The binder covered a surface of small ribosomal subunit protein bS16 made up of β-strands, an adjoining loop and two helices, one of them at the C-terminus. Nonpolar side chains lay there among acidic and basic ones. The binder was a 92-residue minibinder that faced this surface mainly with its own strands.

Target sequence: MLTLRLNRQGTKDRPFYKIVAVDSRKRRDGRYIEQIGSYNPMEDGVNFTLDVEKADNWISKGAQPSDTVRDIIKKARKAAMQAEA

Starting binder sequence: GPSPEVAKKIRSPASYEDEGETRPITVTPVEMKENGVTNLFLFVREDGERRVFLRAKAVDDKIEVYDPEKDRIIPIKVENQEIKEVFRKFNQ

Folding the sequences together gives this model.
Amino acid sequence: MLTLRLNRQGTKDRPFYKIVAVDSRKRRDGRYIEQIGSYNPMEDGVNFTLDVEKADNWISKGAQPSDTVRDIIKKARKAAMQAEA
Amino acid sequence: GPSPEVAKKIRSPASYEDEGETRPITVTPVEMKENGVTNLFLFVREDGERRVFLRAKAVDDKIEVYDPEKDRIIPIKVENQEIKEVFRKFNQ
Repeated sequence: MLTLRLNRQGTKDRPFYKIVAVDSRKRRDGRYIEQIGSYNPMEDGVNFTLDVEKADNWISKGAQPSDTVRDIIKKARKAAMQAEA
Repeated sequence: GPSPEVAKKIRSPASYEDEGETRPITVTPVEMKENGVTNLFLFVREDGERRVFLRAKAVDDKIEVYDPEKDRIIPIKVENQEIKEVFRKFNQ
């Protein structure tokens, strides 16, 4: 099962995450297929970046985003639509 | 909401350097607001199909973005001066 999830990078006091595509059939060991963005929960306001094309491509292949990543994708898609209008 | 007229109506040719090669892109400034905080991003298109949403900051006379794929900050050379003004006014 392909998933889009957060991959922890930061320290205990300063968490920082990559947004990544993962094959969930492989055990949890930090491996991922591709990074599609970043997430910094300590940043005020909008606290992510996202390659919207890569996210859309993974979803079209059946990837399931986690709840947090799904919200990020929704926000990024809305911003992209406004920018392209 | 945000000030969409300033962000939405400016679309500009731009470029960045990648390993000695100048890569053409199109950038659009985007304001996003959450929890009372407004942030300024660039929506970047490359090759017509790529759509990348990057955090951007004006630093001196440059616009810099964090590229998550390269895990580094990249300067963007923007042709439209109005985009530079959007960032300058936003950072006041």

All structures and binding effects described here were predicted by computation, and none was measured in an experiment. Each mutant was compared with its parent sequence, meaning the best design up to that point. Substitutions always refer to the binder.

## Mutant 1: N39Y

N39Y weakened the modelled interaction. In the parent sequence, N39 on binder strand 3 rested against target G45 and V46 and hydrogen-bonded to the V46 backbone. A bulky tyrosine probably could not reproduce that close polar contact, although the mutant gave no reliable pose in which to check this.

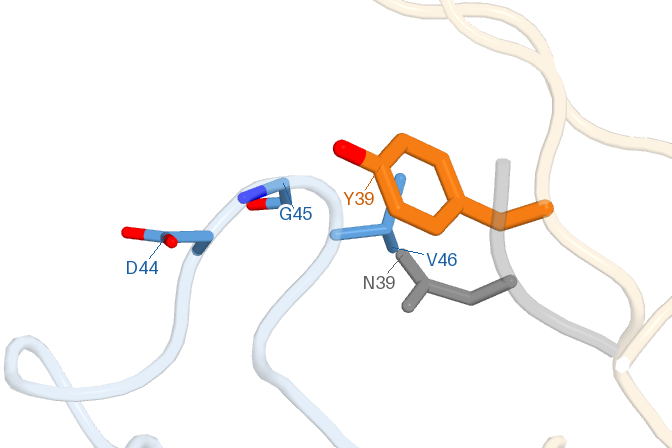
N39Y beside target D44, G45 and V46, with the old side chain in gray, the new one in orange and target residues in blue. In every panel, a dashed line is a polar contact in that particular model; some don't hold up in repeat predictions, and the text doesn't count them.

## Mutant 2: R55G

With R55G, the modelled interaction got weaker. Binder loop residue R55 had formed a salt bridge with target E43 and a hydrogen bond to the backbone of target V46. The mutant could not be placed with confidence, but glycine has no side chain to supply either contact, and this parent may have depended on them.

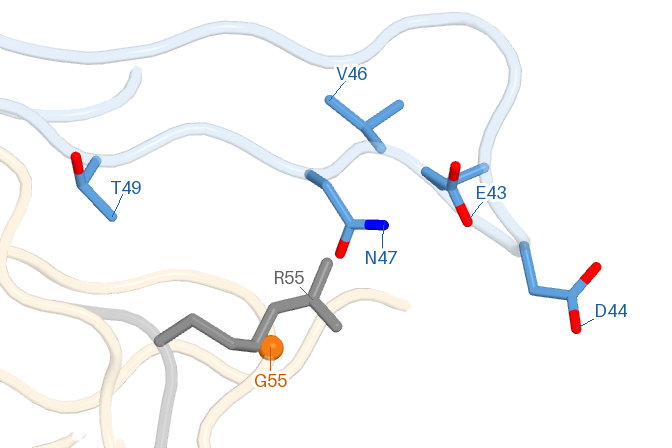
R55G with target E43, D44, V46, N47 and T49.

## Mutant 3: N39L

The N39L substitution gave a weaker modelled interaction. Leucine is close to asparagine in size but lacks the amide that could hydrogen-bond to the target V46 backbone. Its own contacts were unresolved. Taken with N39Y, the result suggested that polarity mattered here as well as size.

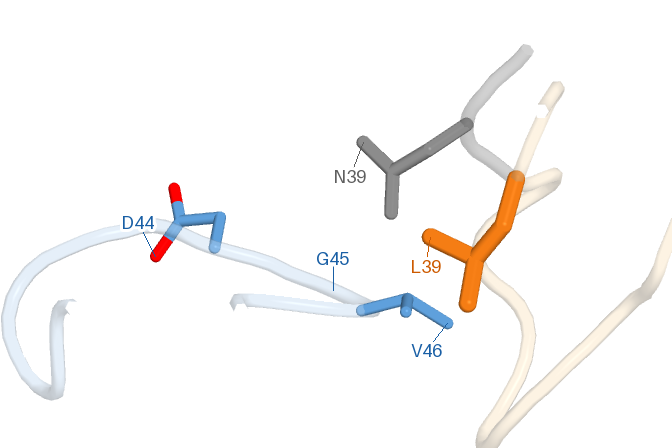
N39L superimposed on the parent pose, near target D44, G45 and V46.

## Mutant 4: R50P and F53D

Together, R50P and F53D made the modelled interaction much weaker. On binder strand 4, R50 had paired with target D51, while F53 had contacted target F48 and A79 and shared a backbone hydrogen bond with target L50. No dependable pose emerged. Proline could have distorted the strand, and aspartate would have brought charge to a nonpolar patch, but the two effects could not be separated.

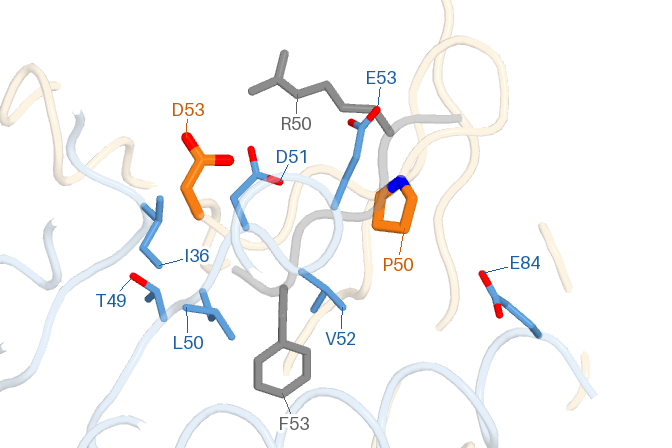
R50P and F53D overlaid on the parent pose, with target residues including T49, L50, D51, V52 and E53.

## Mutant 5: E34W

The modelled interaction weakened with E34W. E34, on binder strand 2, had made a salt bridge to K75 in the target's C-terminal helix. Losing that charge pair was a plausible cause, though the position of the tryptophan remained uncertain.

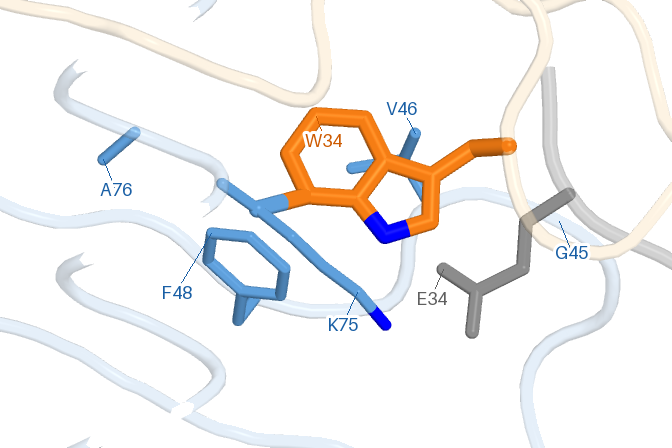
E34W with target G45, V46, F48, K75 and A76.

## Mutant 6: N39V and R55Q

Combining N39V with R55Q led to a weaker modelled interaction. Both original residues had hydrogen-bonded to the target V46 backbone, and binder R55 had also paired with target E43. Valine has no polar side chain and glutamine has no charge, so the hold on this target loop may have loosened. There was no trustworthy pose to show what remained.

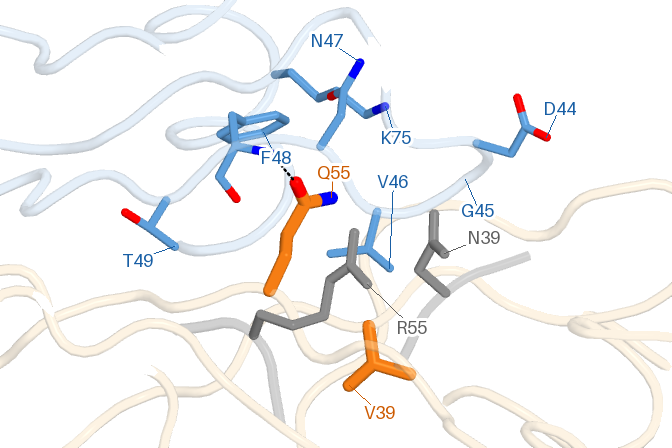
N39V and R55Q beside the target stretch from D44 to T49 and target K75.

## Mutant 7: K8L and R55P

K8L with R55P also weakened the modelled interaction. Binder loop residue K8 had no persistent target contact, whereas R55 had engaged target E43 and V46. This made the loss of arginine the likelier cause, in line with mutant 2, but the binding geometry was uncertain and K8L was not tested alone.

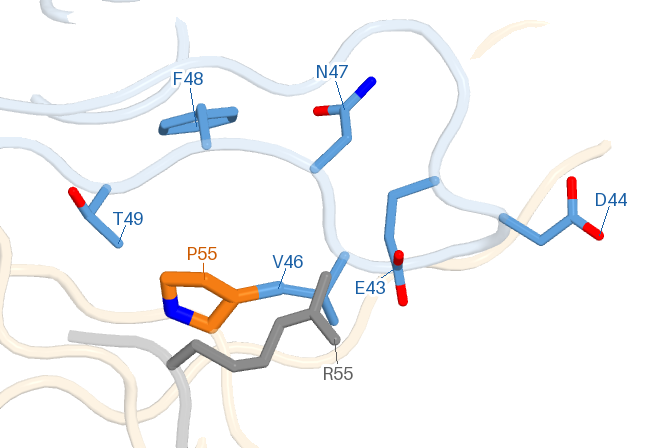
R55P with target E43, D44 and V46 through T49.

## Mutant 8: R50Y

R50Y left the modelled interaction weaker than that of the parent sequence. Tyrosine could not replace the salt bridge from binder R50 to target D51. With no reliable placement of the mutant, a preference for positive charge beside this acidic residue was only an inference.

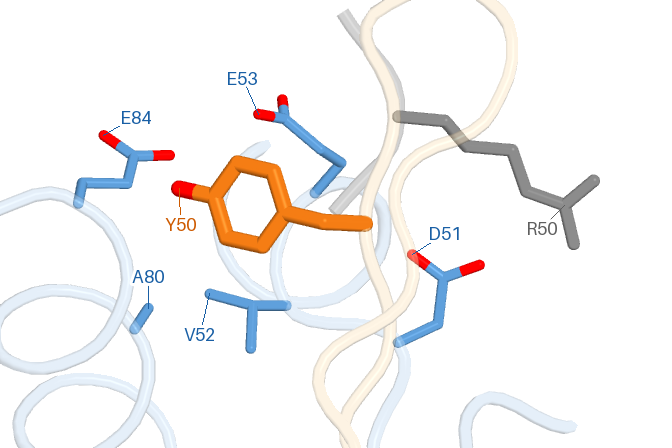
R50Y with target D51, V52, E53, A80 and E84.

## Mutant 9: E34W and F41R

The modelled interaction became much weaker when E34W was paired with F41R. Binder E34 had paired with target K75, and F41 on strand 3 had lain against target V46. Because the loss exceeded that from E34W alone, F41R appeared to add harm, perhaps by putting charge into a hydrophobic contact. The new contacts could not be established.

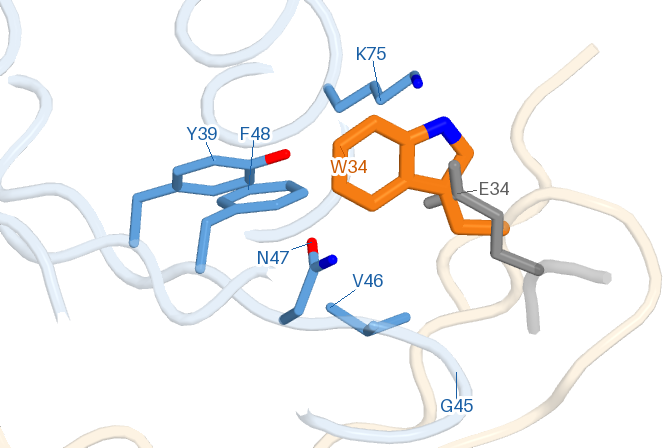
E34W in the double mutant, with target Y39, G45 through F48, and K75.

## Mutant 10: R50Q

A weaker modelled interaction followed R50Q. Glutamine kept a flexible polar side chain but gave up the charge that had paired with target D51. Although the pose was again uncertain, two quite different neutral replacements had now fared poorly, which pointed toward charge as the useful property.

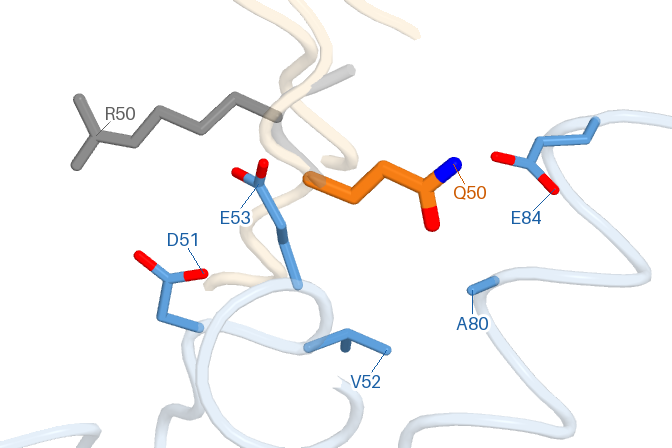
R50Q placed on the parent pose, near target D51, V52, E53, A80 and E84.

## Mutant 11: T28M and R51Y

T28M and R51Y together greatly weakened the modelled interaction. T28 on binder strand 2 had touched target A83. R51 on strand 4 had made backbone hydrogen bonds with target V52 and E53, leaned on that valine, and formed a salt bridge with target D56. Lost charge pairing or crowding by methionine could have contributed, but no dependable pose distinguished them. The starting design remained the parent sequence.

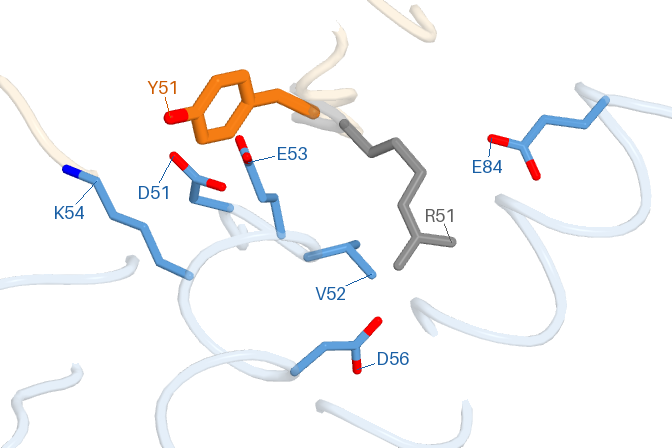
R51Y superimposed on the parent pose, with target D51 through K54, D56 and E84.

## Mutant 12: F43V and E49R

With F43V and E49R, the modelled interaction got much stronger. On binder strand 3, F43 had contacted target A80, A83 and E84, while the smaller V43 sat against A79, A80 and A83 of the same helix. On binder strand 4, E49 had lacked a steady partner, whereas R49 formed a salt bridge with target D51, despite lying near the positive target K54.

The rest of the interface also moved. Binder R50 gained contacts with target V52 and A80 and a backbone hydrogen bond to target E53, while binder N39 and F41 lost their contacts with target V46. Valine may have let the sheet settle against the alanine-rich helix face while arginine improved the charge match, but neither was tested alone. Both substitutions were carried forward in the new parent sequence.

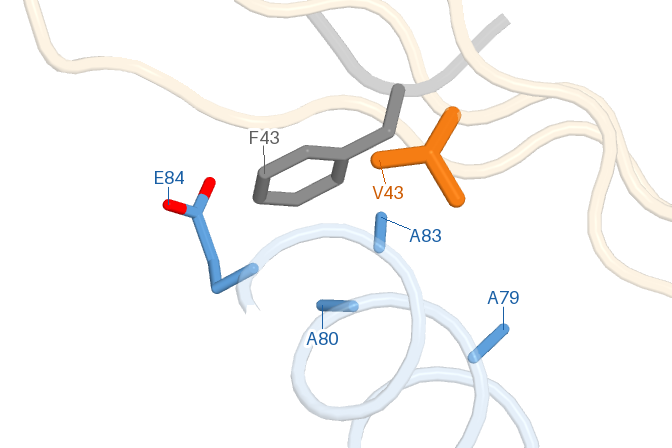
F43V with target A79, A80, A83 and E84.

## Mutant 13: M32H and V52L

The pair M32H and V52L made the modelled interaction much weaker. In the new parent, M32 on binder strand 2 lay against target K78, A79 and Q82, but histidine kept no lasting contact. Binder V52 on strand 4 had touched target A76 and shared a backbone hydrogen bond with target L50, which the leucine only grazed.

Binder R49 also lost its salt bridge to target D51, and binder V43 lost contact with target A80, although binder E34 gained a salt bridge to target K75. Either substitution could have unseated the sheet, and neither was kept.

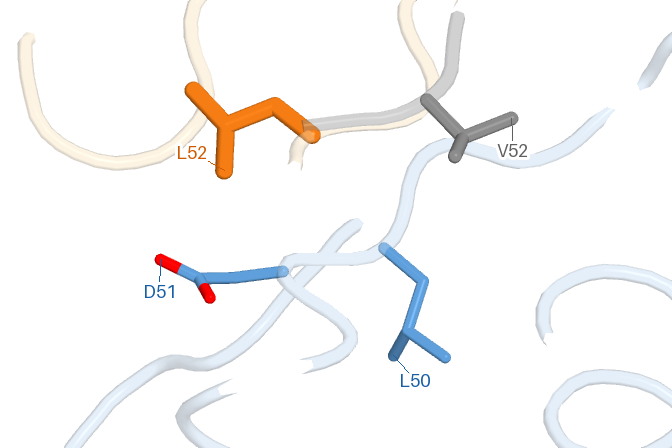
V52L beside target L50 and D51, with the parent binder overlaid on the mutant pose.

## Mutant 14: R45K

R45K left the modelled interaction essentially unchanged. At this position on binder strand 3, arginine and lysine each formed a salt bridge with target E84, suggesting that either positive side chain would serve. The parent sequence retained R45.

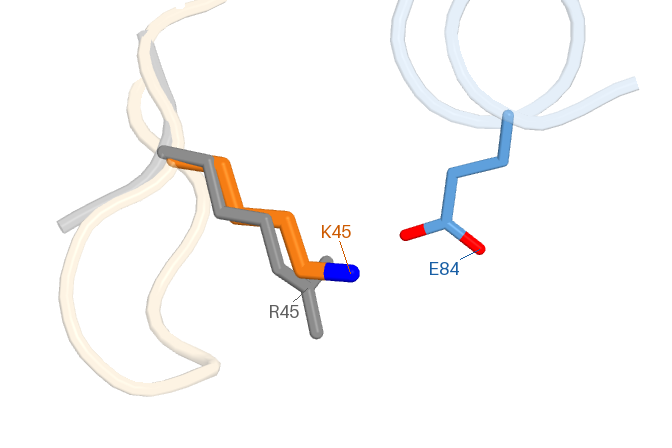
R45K with target E84.

## Mutant 15: F41E and L54W

A much weaker modelled interaction resulted from F41E with L54W. Binder F41 had nestled against target F48 and A79, whereas glutamate touched target V46 instead. L54 on binder strand 4 had contacted target V46 and F48 and made a backbone hydrogen bond with the latter. Tryptophan spread across target N40 and V46 through T49 but lacked that bond.

Binder R55 gained a salt bridge with target E43, while binder M32 and P68 lost contact with target Q82 and G37, respectively. The tryptophan's wider reach apparently did not offset the lost hydrophobic packing and strand pairing, though each substitution's share was unknown. Both were dropped.

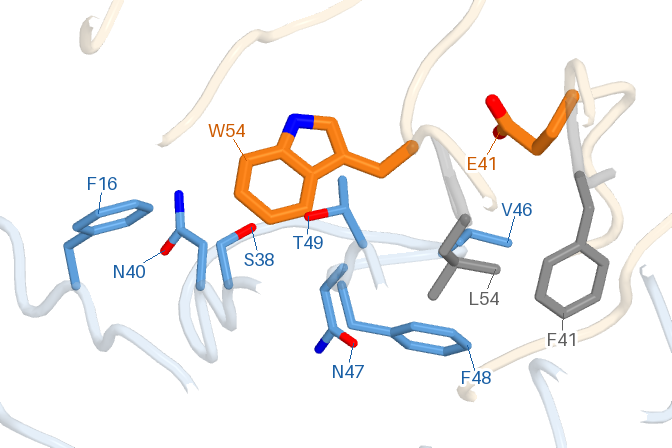
F41E and L54W with target F16, S38, N40 and V46 through T49.

## Mutant 16: R55G

In the parent carrying V43 and R49, R55G strengthened the modelled interaction. Here binder R55 had hydrogen-bonded to the target D44 backbone and rested on target N47, which glycine merely brushed. These contacts did not explain the gain. Unlike in mutant 2, however, the arginine had no salt bridge with target E43 to lose, and a more flexible loop may have suited the shifted interface. The substitution was kept.

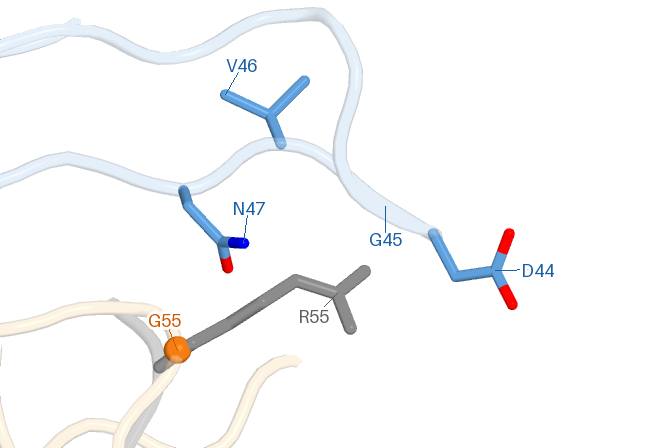
R55G with target D44, G45, V46 and N47.

## The resulting design

The best design overall was mutant 16, which carried F43V, E49R and R55G. Its modelled interaction was much stronger than that of the starting binder.

Final binder sequence: GPSPEVAKKIRSPASYEDEGETRPITVTPVEMKENGVTNLFLVVREDGRRRVFLGAKAVDDKIEVYDPEKDRIIPIKVENQEIKEVFRKFNQ

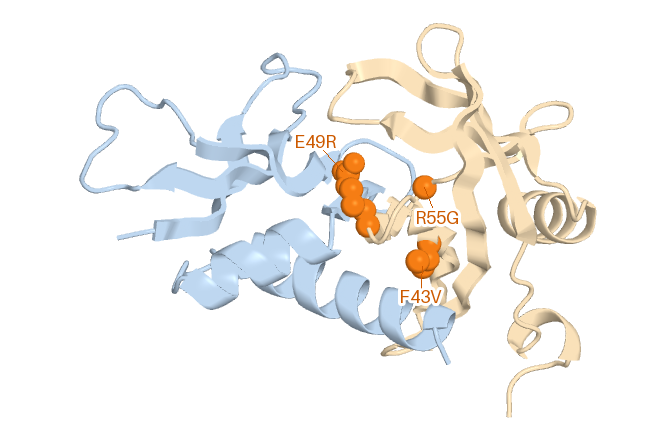
The whole final complex, with the target in pale blue, the binder in pale orange and the side chains that differ from the start as orange spheres.

## What the predictions favored

The predictions favored a binder strand paired with the target backbone, through hydrogen bonds from binder R50, V52 and L54 to target V52, L50 and F48, respectively. Beside it, binder T28, V30, M32 and V43 covered the alanine-rich face of the C-terminal helix with modestly sized, largely nonpolar side chains. The aromatic binder F41 spanned target F48 and A79, and binder Y66 and P68 extended the contact around target S38.

Around this core, the models favored complementary charges: binder R49 and R50 opposite target D51 and E53, arginine or lysine at binder position 45 opposite target E84, and binder E34 and E69 opposite target K78 and K54.

The largest predicted losses came from double mutants that put charge on interface phenylalanine positions or altered strand 4 with proline or bulkier residues, so those combinations were the ones to avoid. Removing salt bridges or the N39 amide was also disfavored in the starting design. Binder position 55 depended on its surroundings: arginine was preferred while it reached target E43, and glycine once the interface had shifted.